Q: The target is a cellulose binding domain-containing protein from Pseudonocardiaceae.

Target sequence: MATARVTSSWQGGFQADVTVTNTGTARLNGWTVTWAKSGDQTINSLWNGRLTQTGTSVSVDDVGWNGTLAPGASGSFGYTASGATSTPELTCRVR

Starting antibody Fv, numbered sequentially along each chain: VH: EVKLEESGGGLVQPGGSMKLSCVASGFEVEYVPINWVRQSPEKGLDWVAEIRQGVNGPVTHYAESVKGRFTISRDDSKNSVYLQMNNLRPEDTGIYYCTPKLGDLYYWGQGTLVTVSA VL: DVVMTQTPLSLPVSLGDQASISCRSSQSLSFNGVPYHLHWFLQKPGQSPKLLIYKGSNRASGVPERFSGSGSGTDFTLKISRVEAEDLGVYFCSQDLNFRWTFGGGTKLEIK

Folding the sequences together gives this model.
Amino acid sequence: MATARVTSSWQGGFQADVTVTNTGTARLNGWTVTWAKSGDQTINSLWNGRLTQTGTSVSVDDVGWNGTLAPGASGSFGYTASGATSTPELTCRVR
Amino acid sequence: EVKLEESGGGLVQPGGSMKLSCVASGFEVEYVPINWVRQSPEKGLDWVAEIRQGVNGPVTHYAESVKGRFTISRDDSKNSVYLQMNNLRPEDTGIYYCTPKLGDLYYWGQGTLVTVSA
Amino acid sequence: DVVMTQTPLSLPVSLGDQASISCRSSQSLSFNGVPYHLHWFLQKPGQSPKLLIYKGSNRASGVPERFSGSGSGTDFTLKISRVEAEDLGVYFCSQDLNFRWTFGGGTKLEIK
């Protein structure tokens, strides 16, 4: 389960956090979060994750220390973007 | 386990230069926002600079009081962050801490003392 | 830059007392009512600062339940329900909005 939240906004951009929570009963050993950018958003920086972009598709892998999640535990990453402030529909794959 | 080892502090005359190092373990510095924060009795805690991941290489931010004089940098192969300090002034005196932010959690090293005195 | 103002500067207490520390910011640190950018640190004598409370009310790992943070917007409070000897030191609030980290002046919690 992955949820994005805007944590601040300014003229022309915003900052968001993404939280990945293990809602299952088994330990997770990594995650990948993906979404499609809306409009003409540009990701300017991303931390605590490994960013890959292809067209409008954005993919973020855990960086190890935030990818091993016991049941009920969460990991997170953050990013900044230019463009209209919005939070995307997220897809989360686990390993 | 997160470990931070600052070094490079010492005594320097005004106008001089000094380079601080922070060697990290337990995480890769490439992916984590890392700050330098200094502390003195006169100014308390005083943020100096930050380096974080950007899409086209690292992104840096500086406190206005050090902009143009200090440069934060990173060597990912050594898992290290640096602070190059030039044209040092007596008001730059303090204990300098390396402070990464892993997720929501700030960590602090033990600090390295910089004394700028004639 | 966002100015952080802490009161009181010194807070003498007896062990077992409740303590309350106020922090005020020159700009809102909240988005949709959530203080994402407000954090509290404790520096015990002879030690580096350590994270105590993040995002206004979340305790860092190993922080006892007697510590609680509250507030939003520009006004924030740290409370210690029953002060113990290991709680003594200097408390700092901070904000990291817009990648500019600033700190309050500190509140020294000390024995009366």

A: All structures and changes in binding described here are predictions, not measurements.

Q: With H: and L: marking the antibody's chains and target residues unprefixed, what comes of tryptophan in place of H:Tyr31, serine in place of H:Leu102 and isoleucine in place of L:Phe99?

A: This design is predicted to bind more weakly than the start. In CDR-H1, tryptophan keeps tyrosine's backbone hydrogen bond to Asn48 but loses the bond to Arg50. Serine gives up leucine's contact with Trp65, and isoleucine no longer reaches Trp47 and Thr80. Any of these losses could matter.

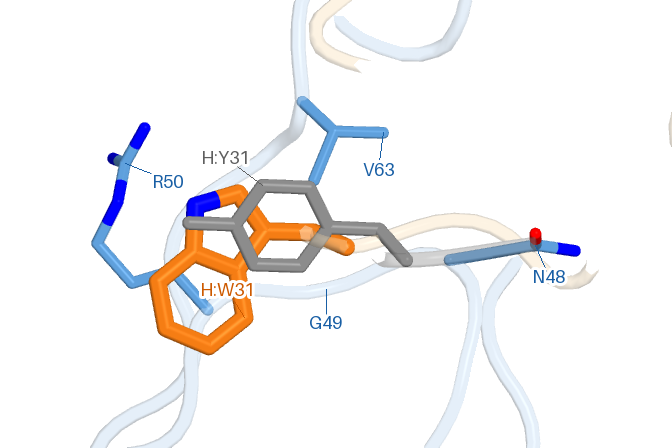
Tryptophan (orange) in place of H:Tyr31 (gray), with the target's Asn48, Arg50 and Val63 in blue. Dashes in these pictures mark polar contacts in a single prediction; some don't hold up in repeat predictions, and the text doesn't count them.

Q: What about arginine in place of L:Tyr36, aspartate in place of L:Asn98 and tyrosine in place of L:Phe99?

A: The prediction is for far weaker binding. No reliable arrangement of the complex emerges, so the new contacts are unknown. L:Tyr36 rests against Thr7, near Arg5, where another positive charge might be repelled.

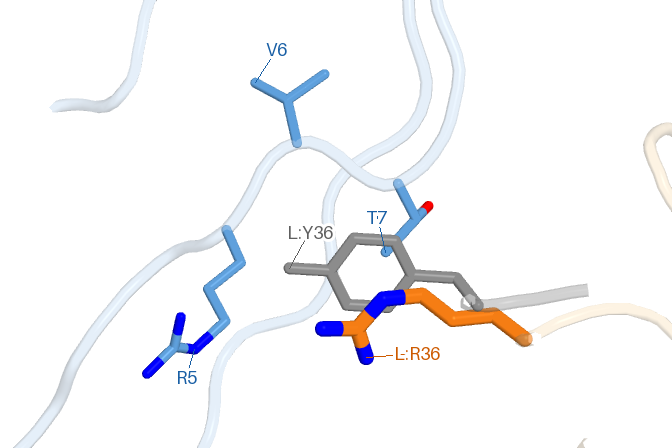
Arginine in place of L:Tyr36, by Arg5 and Thr7.

Q: And aspartate in place of L:Tyr36, with threonine in place of L:Phe99?

A: The pair is predicted to bind more weakly. Aspartate keeps the Thr7 contact and forms a salt bridge with Arg5, but little threonine loses the ring's hold on Trp47 and Thr80. A backbone bond between H:Val55 and Asn44 also disappears. The salt bridge apparently cannot make up for the losses.

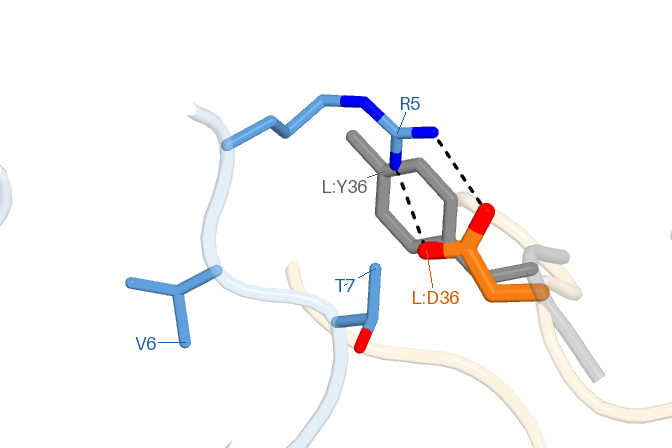
Aspartate in place of L:Tyr36, by Arg5 and Thr7.

Q: How does the design fare with arginine in place of H:Lys101 and leucine in place of L:Ser30?

A: Predicted binding is essentially unchanged. Either basic residue only grazes Asn48, and neither serine nor leucine engages the target, so the start remains the template.

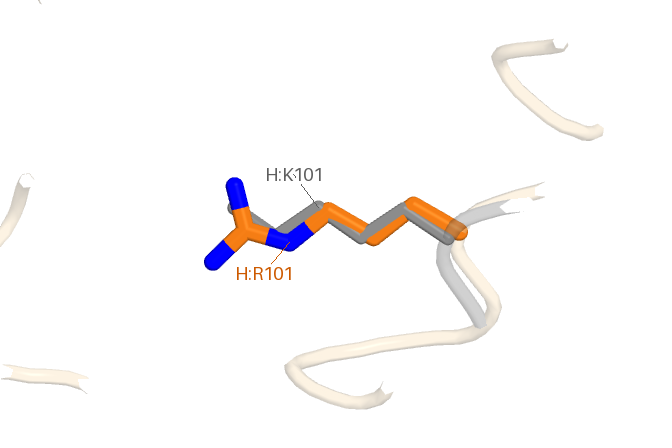
Arginine in place of H:Lys101, with no target residue close enough to show.

Q: What follows from serine in place of H:Gly54 and alanine in place of L:Gly56?

A: This variant is predicted to bind more tightly and becomes the template. In CDR-H2, serine settles against Ser45, which glycine merely brushes, while L:56 stays off the target. H:Gln53 loosens from Leu46 and the salt bridge from L:Lys55 to Asp17 goes, so the contacts explain the gain poorly.

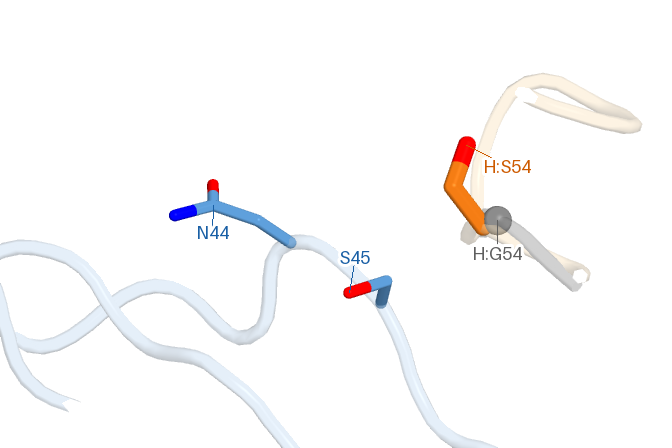
Serine in place of H:Gly54, by Asn44 and Ser45.

Q: Suppose there is phenylalanine in place of both H:Tyr31 and H:Leu102?

A: Weaker binding is predicted. At H:31 the ring still lies against Arg50 and Val63, but the hydrogen bond to Arg50 vanishes along with the hydroxyl. At H:102 either side chain meets Trp65. The missing hydroxyl is the likelier cause, though it is not tested alone.

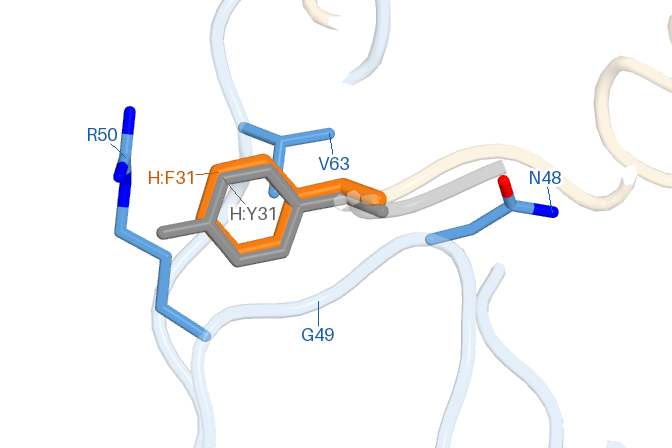
Phenylalanine in place of H:Tyr31, by Asn48, Arg50 and Val63.

Q: What about aspartate in place of H:Arg52, asparagine in place of L:Leu97 and arginine in place of L:Phe99?

A: Together they are predicted to bind more weakly. Short aspartate hardly reaches Trp47, which H:Arg52 lies against. The new arginine in CDR-L3 meets Trp47 but gives up phenylalanine's contacts in this template, Gln15 and Thr80. Asparagine gains a hydrogen bond to Ser8, while H:Tyr31 loses its bond to Arg50.

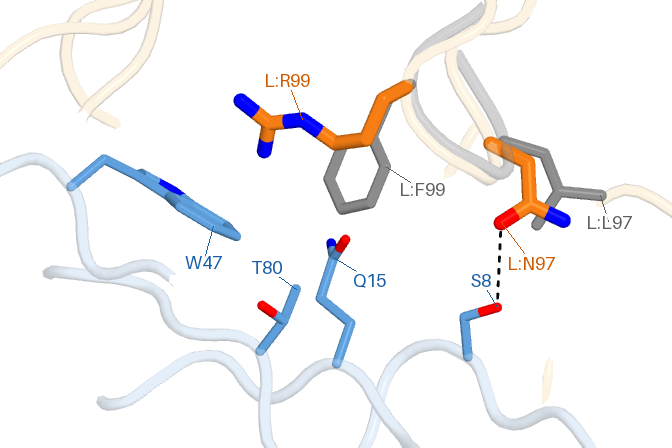
Arginine in place of L:Phe99 and asparagine in place of L:Leu97, by Ser8, Gln15, Trp47 and Thr80.

Q: How about isoleucine in place of H:Val32, tyrosine in place of H:Gln53 and isoleucine in place of L:Leu97?

A: That design is predicted to bind much more weakly. H:Ile32 gains contact with Asn48 and Trp65, and H:Tyr53 with Leu46 and Leu51, while L:Ile97 sits clear of the target. However, H:Val55 loses its grip on Ile43 and Asn44, backbone bond included. The added bulk may push CDR-H2 off this strand.

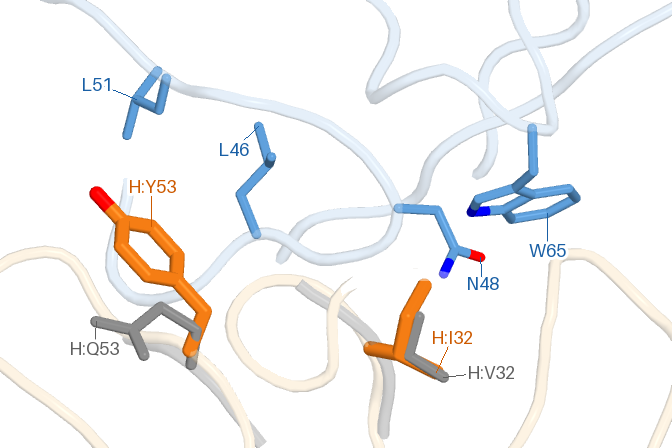
Tyrosine in place of H:Gln53 and isoleucine in place of H:Val32, by Leu46, Asn48, Leu51 and Trp65.

Q: What happens with asparagine in place of H:Gln53, tyrosine in place of L:Phe31 and phenylalanine in place of L:Tyr36?

A: Binding is predicted to tighten, making this the template. The backbone of H:Asn53 hydrogen-bonds to Ser45, which glutamine only skims. In CDR-L1, tyrosine covers Val6 through Ser9 as before, and phenylalanine adds Arg5 to the Thr7 contact. H:Ser54 also bonds to the Asn44 backbone, and L:Lys55 regains Asp17. No single mutation can be credited.

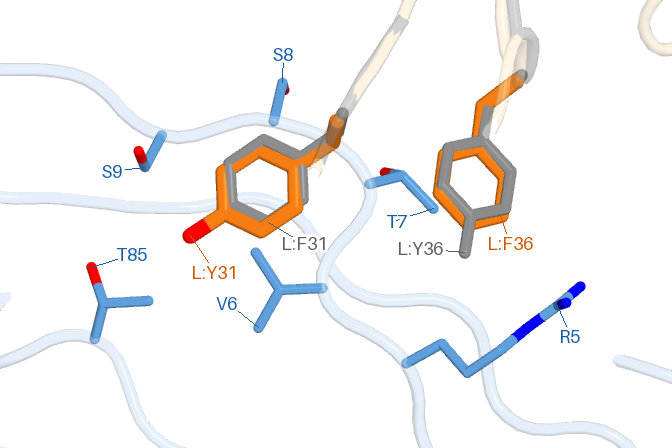
Tyrosine in place of L:Phe31 and phenylalanine in place of L:Tyr36, along Arg5 through Ser9.

Q: And leucine in place of H:Asn53, with serine in place of H:Gly103?

A: Predicted binding stays about level, and the template stands. Leucine keeps the bond to Ser45, which needs only the binder's backbone. In CDR-H3, where glycine makes only glancing contact, serine touches Trp65 and hydrogen-bonds to Ser76. The contacts do not explain why this brings no net gain.

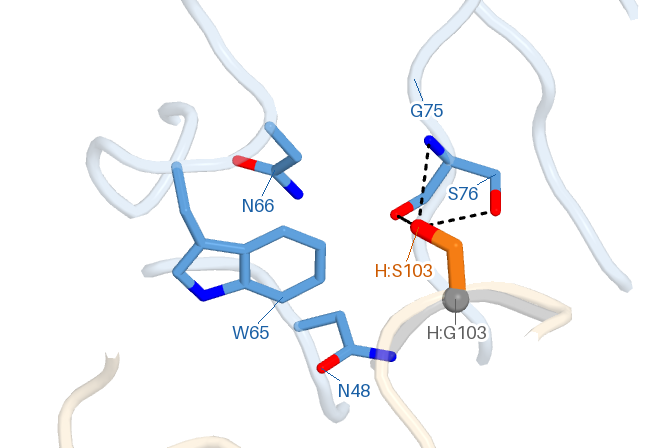
Serine in place of H:Gly103, by Trp65 and Ser76.

Q: What about glycine in place of H:Ser54 and aspartate in place of H:Gly103?

A: This pair is predicted to bind more tightly and is carried forward. Aspartate fits against Trp65, Gly75 and Ser76, hydrogen-bonding to both the backbone and side chain of Ser76, good partners for a carboxylate. Glycine surrenders serine's hold on Asn44 and Ser45, but H:Asn53 now pairs with the Leu46 backbone. Either mutation could contribute.

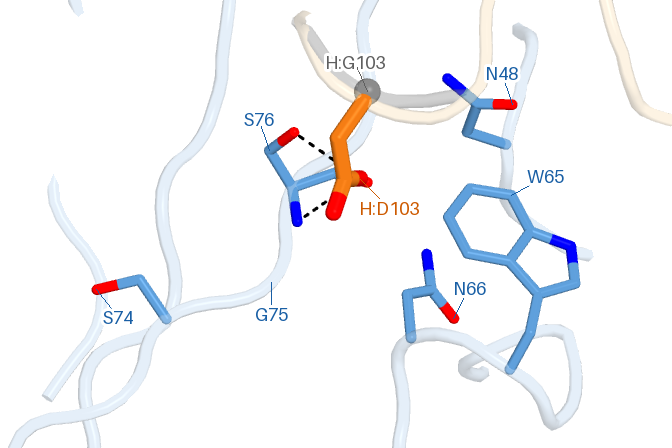
Aspartate in place of H:Gly103, by Trp65, Gly75 and Ser76.

Q: What is the effect of threonine in place of H:Asp103 and isoleucine in place of L:Phe99?

A: They are predicted to weaken binding. Threonine has a hydroxyl yet makes none of aspartate's bonds to Ser76, perhaps because its branched shape fits poorly. Isoleucine leaves the patch of Trp10, Gln15, Trp47 and Thr80 that phenylalanine covers in this template.

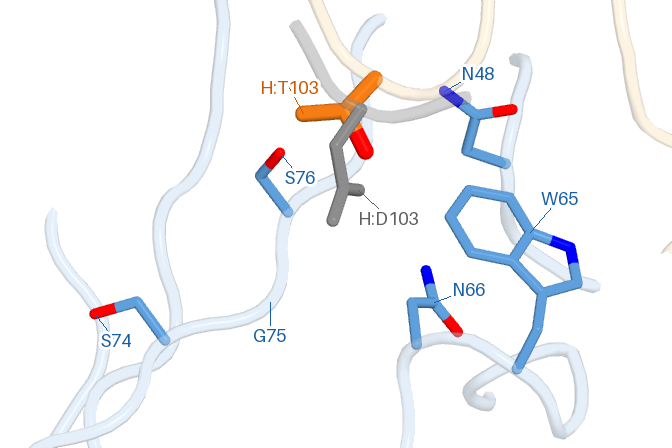
Threonine in place of H:Asp103, by Trp65 and Ser76.

Q: And glutamine in place of H:Asn53, with glycine in place of H:Asp103?

A: Restoring these starting residues gives weaker predicted binding. Glutamine trades the backbone pairing with Leu46 for side-chain bonds to the backbone of Leu46 and Gly49. Glycine loses the Ser76 bonds and most contact with Trp65 and Gly75, which suggests that aspartate matters without isolating it.

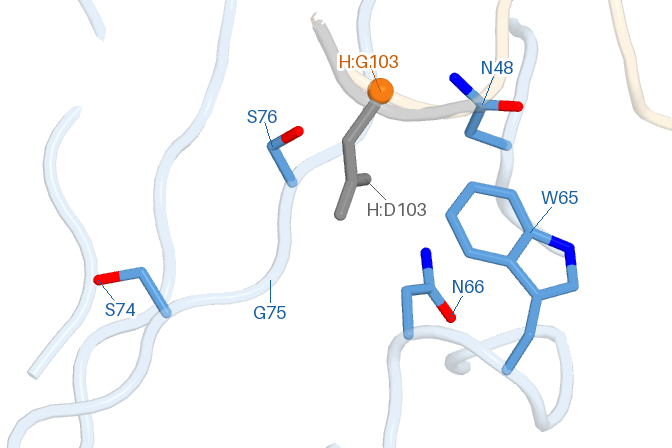
Glycine in place of H:Asp103, by Trp65, Gly75 and Ser76.

Q: What comes of proline in place of H:Val55 and isoleucine in place of L:Phe36?

A: The variant is predicted to bind far more weakly. Proline still touches Ile43 and Asn44 and adds Leu51, but the backbone bond to Asn44 is gone, plausibly because proline has no amide hydrogen to donate. Isoleucine keeps Thr7 but loses Arg5, and the L:Lys55 salt bridge breaks too.

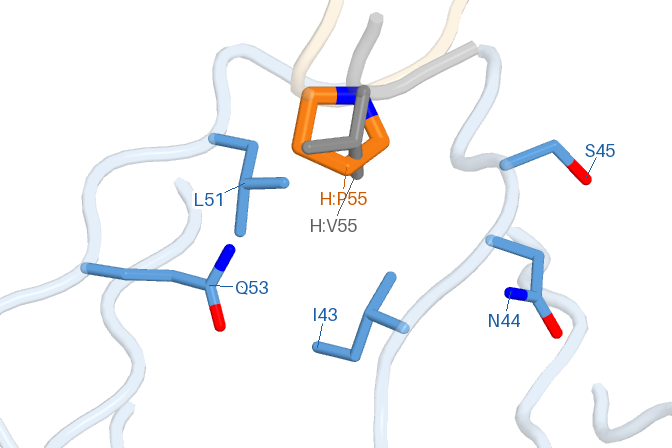
Proline in place of H:Val55, by Ile43, Asn44 and Leu51.

Q: How about asparagine in place of H:Val32, glutamate in place of L:Tyr31 and threonine in place of L:Lys55?

A: Much weaker binding is predicted. The complex cannot be modelled with confidence, so any explanation is tentative. The mutations remove the ring lying along Val6 through Ser9 and the positive charge paired with Asp17, whereas H:Val32 has little contact to lose.

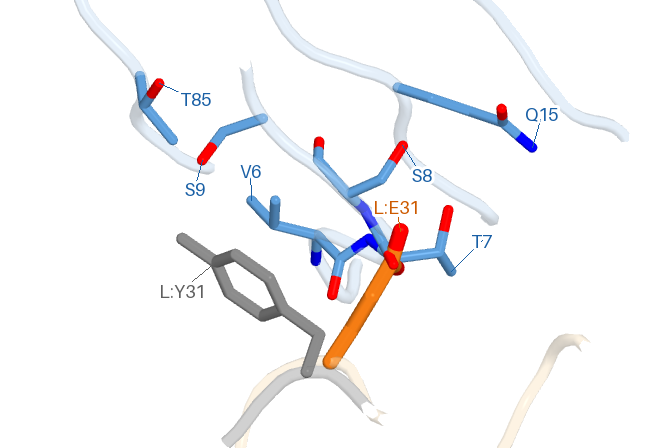
Glutamate in place of L:Tyr31, laid onto the template's pose by Val6 through Ser9.

Q: What about serine in place of L:Asn98 and tyrosine in place of L:Phe99?

A: This design is predicted to bind more weakly. Neither new residue holds steady contact with the target. Asparagine only brushes Ser8 and Trp10, so the larger loss is probably phenylalanine's patch around Trp47, which may not accommodate an added hydroxyl.

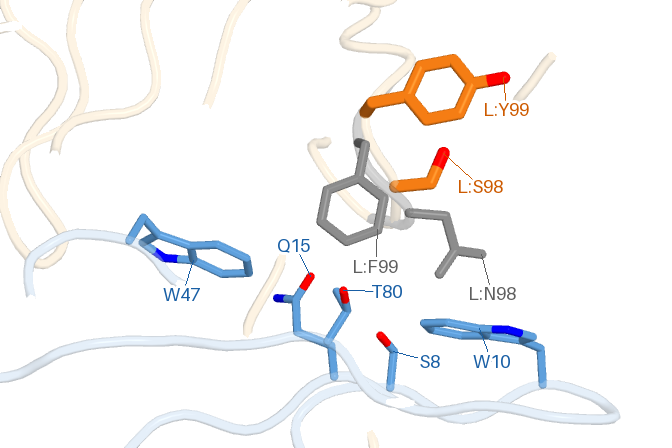
Tyrosine in place of L:Phe99 and serine in place of L:Asn98, by Ser8, Trp10, Gln15, Trp47 and Thr80.

Q: And valine in place of H:Phe27, serine in place of H:Gly54 and tyrosine in place of H:Asp103?

A: Predicted binding is far weaker. Tyrosine touches Ser76 but loses aspartate's hydrogen bonds and its fit against Trp65 and Gly75, so it may be too large. Serine regains Asn44 and Ser45, while H:Asn53 loses its pairing with Leu46. At H:27, both residues only graze Trp65.

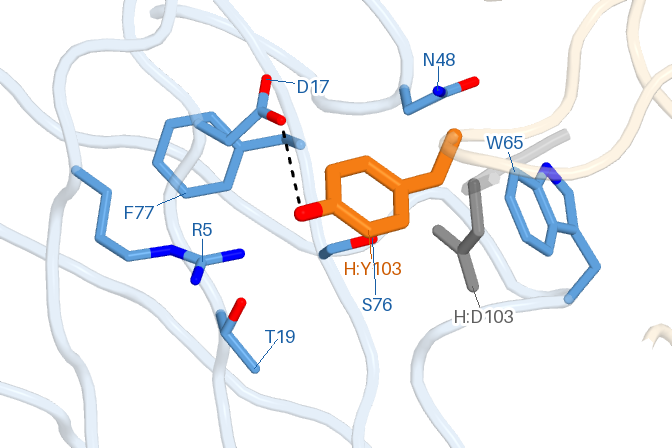
Tyrosine in place of H:Asp103, by Asn48, Trp65 and Ser76.

Q: Which design is best overall?

A: The template from the eleventh trial, which is predicted to bind far more tightly than the start, with a confidently modelled interface. Its new residues are H:Asn53, H:Asp103, L:Tyr31, L:Phe36 and L:Ala56.

Final sequence: VH: EVKLEESGGGLVQPGGSMKLSCVASGFEVEYVPINWVRQSPEKGLDWVAEIRNGVNGPVTHYAESVKGRFTISRDDSKNSVYLQMNNLRPEDTGIYYCTPKLDDLYYWGQGTLVTVSA VL: DVVMTQTPLSLPVSLGDQASISCRSSQSLSYNGVPFHLHWFLQKPGQSPKLLIYKASNRASGVPERFSGSGSGTDFTLKISRVEAEDLGVYFCSQDLNFRWTFGGGTKLEIK

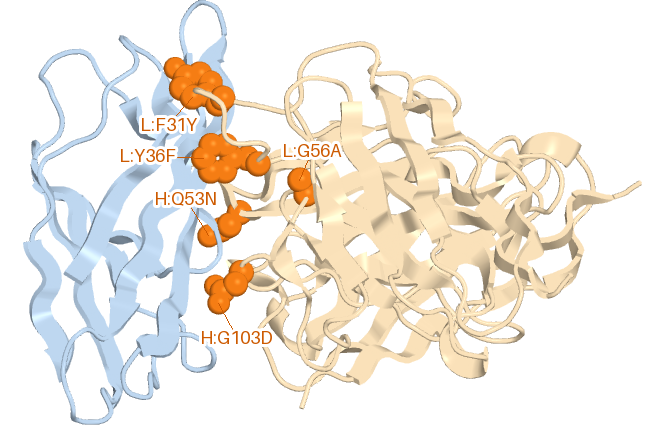
The final complex, with the target pale blue, the binder pale orange and side chains that differ from the start as orange spheres.

Q: What does this target want from a binder?

A: The predictions favor aromatic rings at L:31 and L:36 along the strand from Arg5 to Ser9, and phenylalanine at L:99 against Trp10, Gln15, Trp47 and Thr80. They favor backbone pairing from H:Val55 to Asn44, H:Asn53 to Leu46 and H:Tyr31 to Asn48, with that tyrosine also bonding to Arg50. Aspartate suits H:103, beside Ser76. The best design also keeps H:Pro33 and H:Arg52 against Trp47, H:Leu102 against Trp65, and salt bridges from H:Glu28 to Arg50 and L:Lys55 to Asp17.

Since mutations come in groups, individual blame is uncertain, but the predictions argue against replacing L:Phe99 or H:Tyr31, putting proline at H:55, placing bulky rings at H:53 or H:103, and swapping the CDR-L1 rings for charged residues.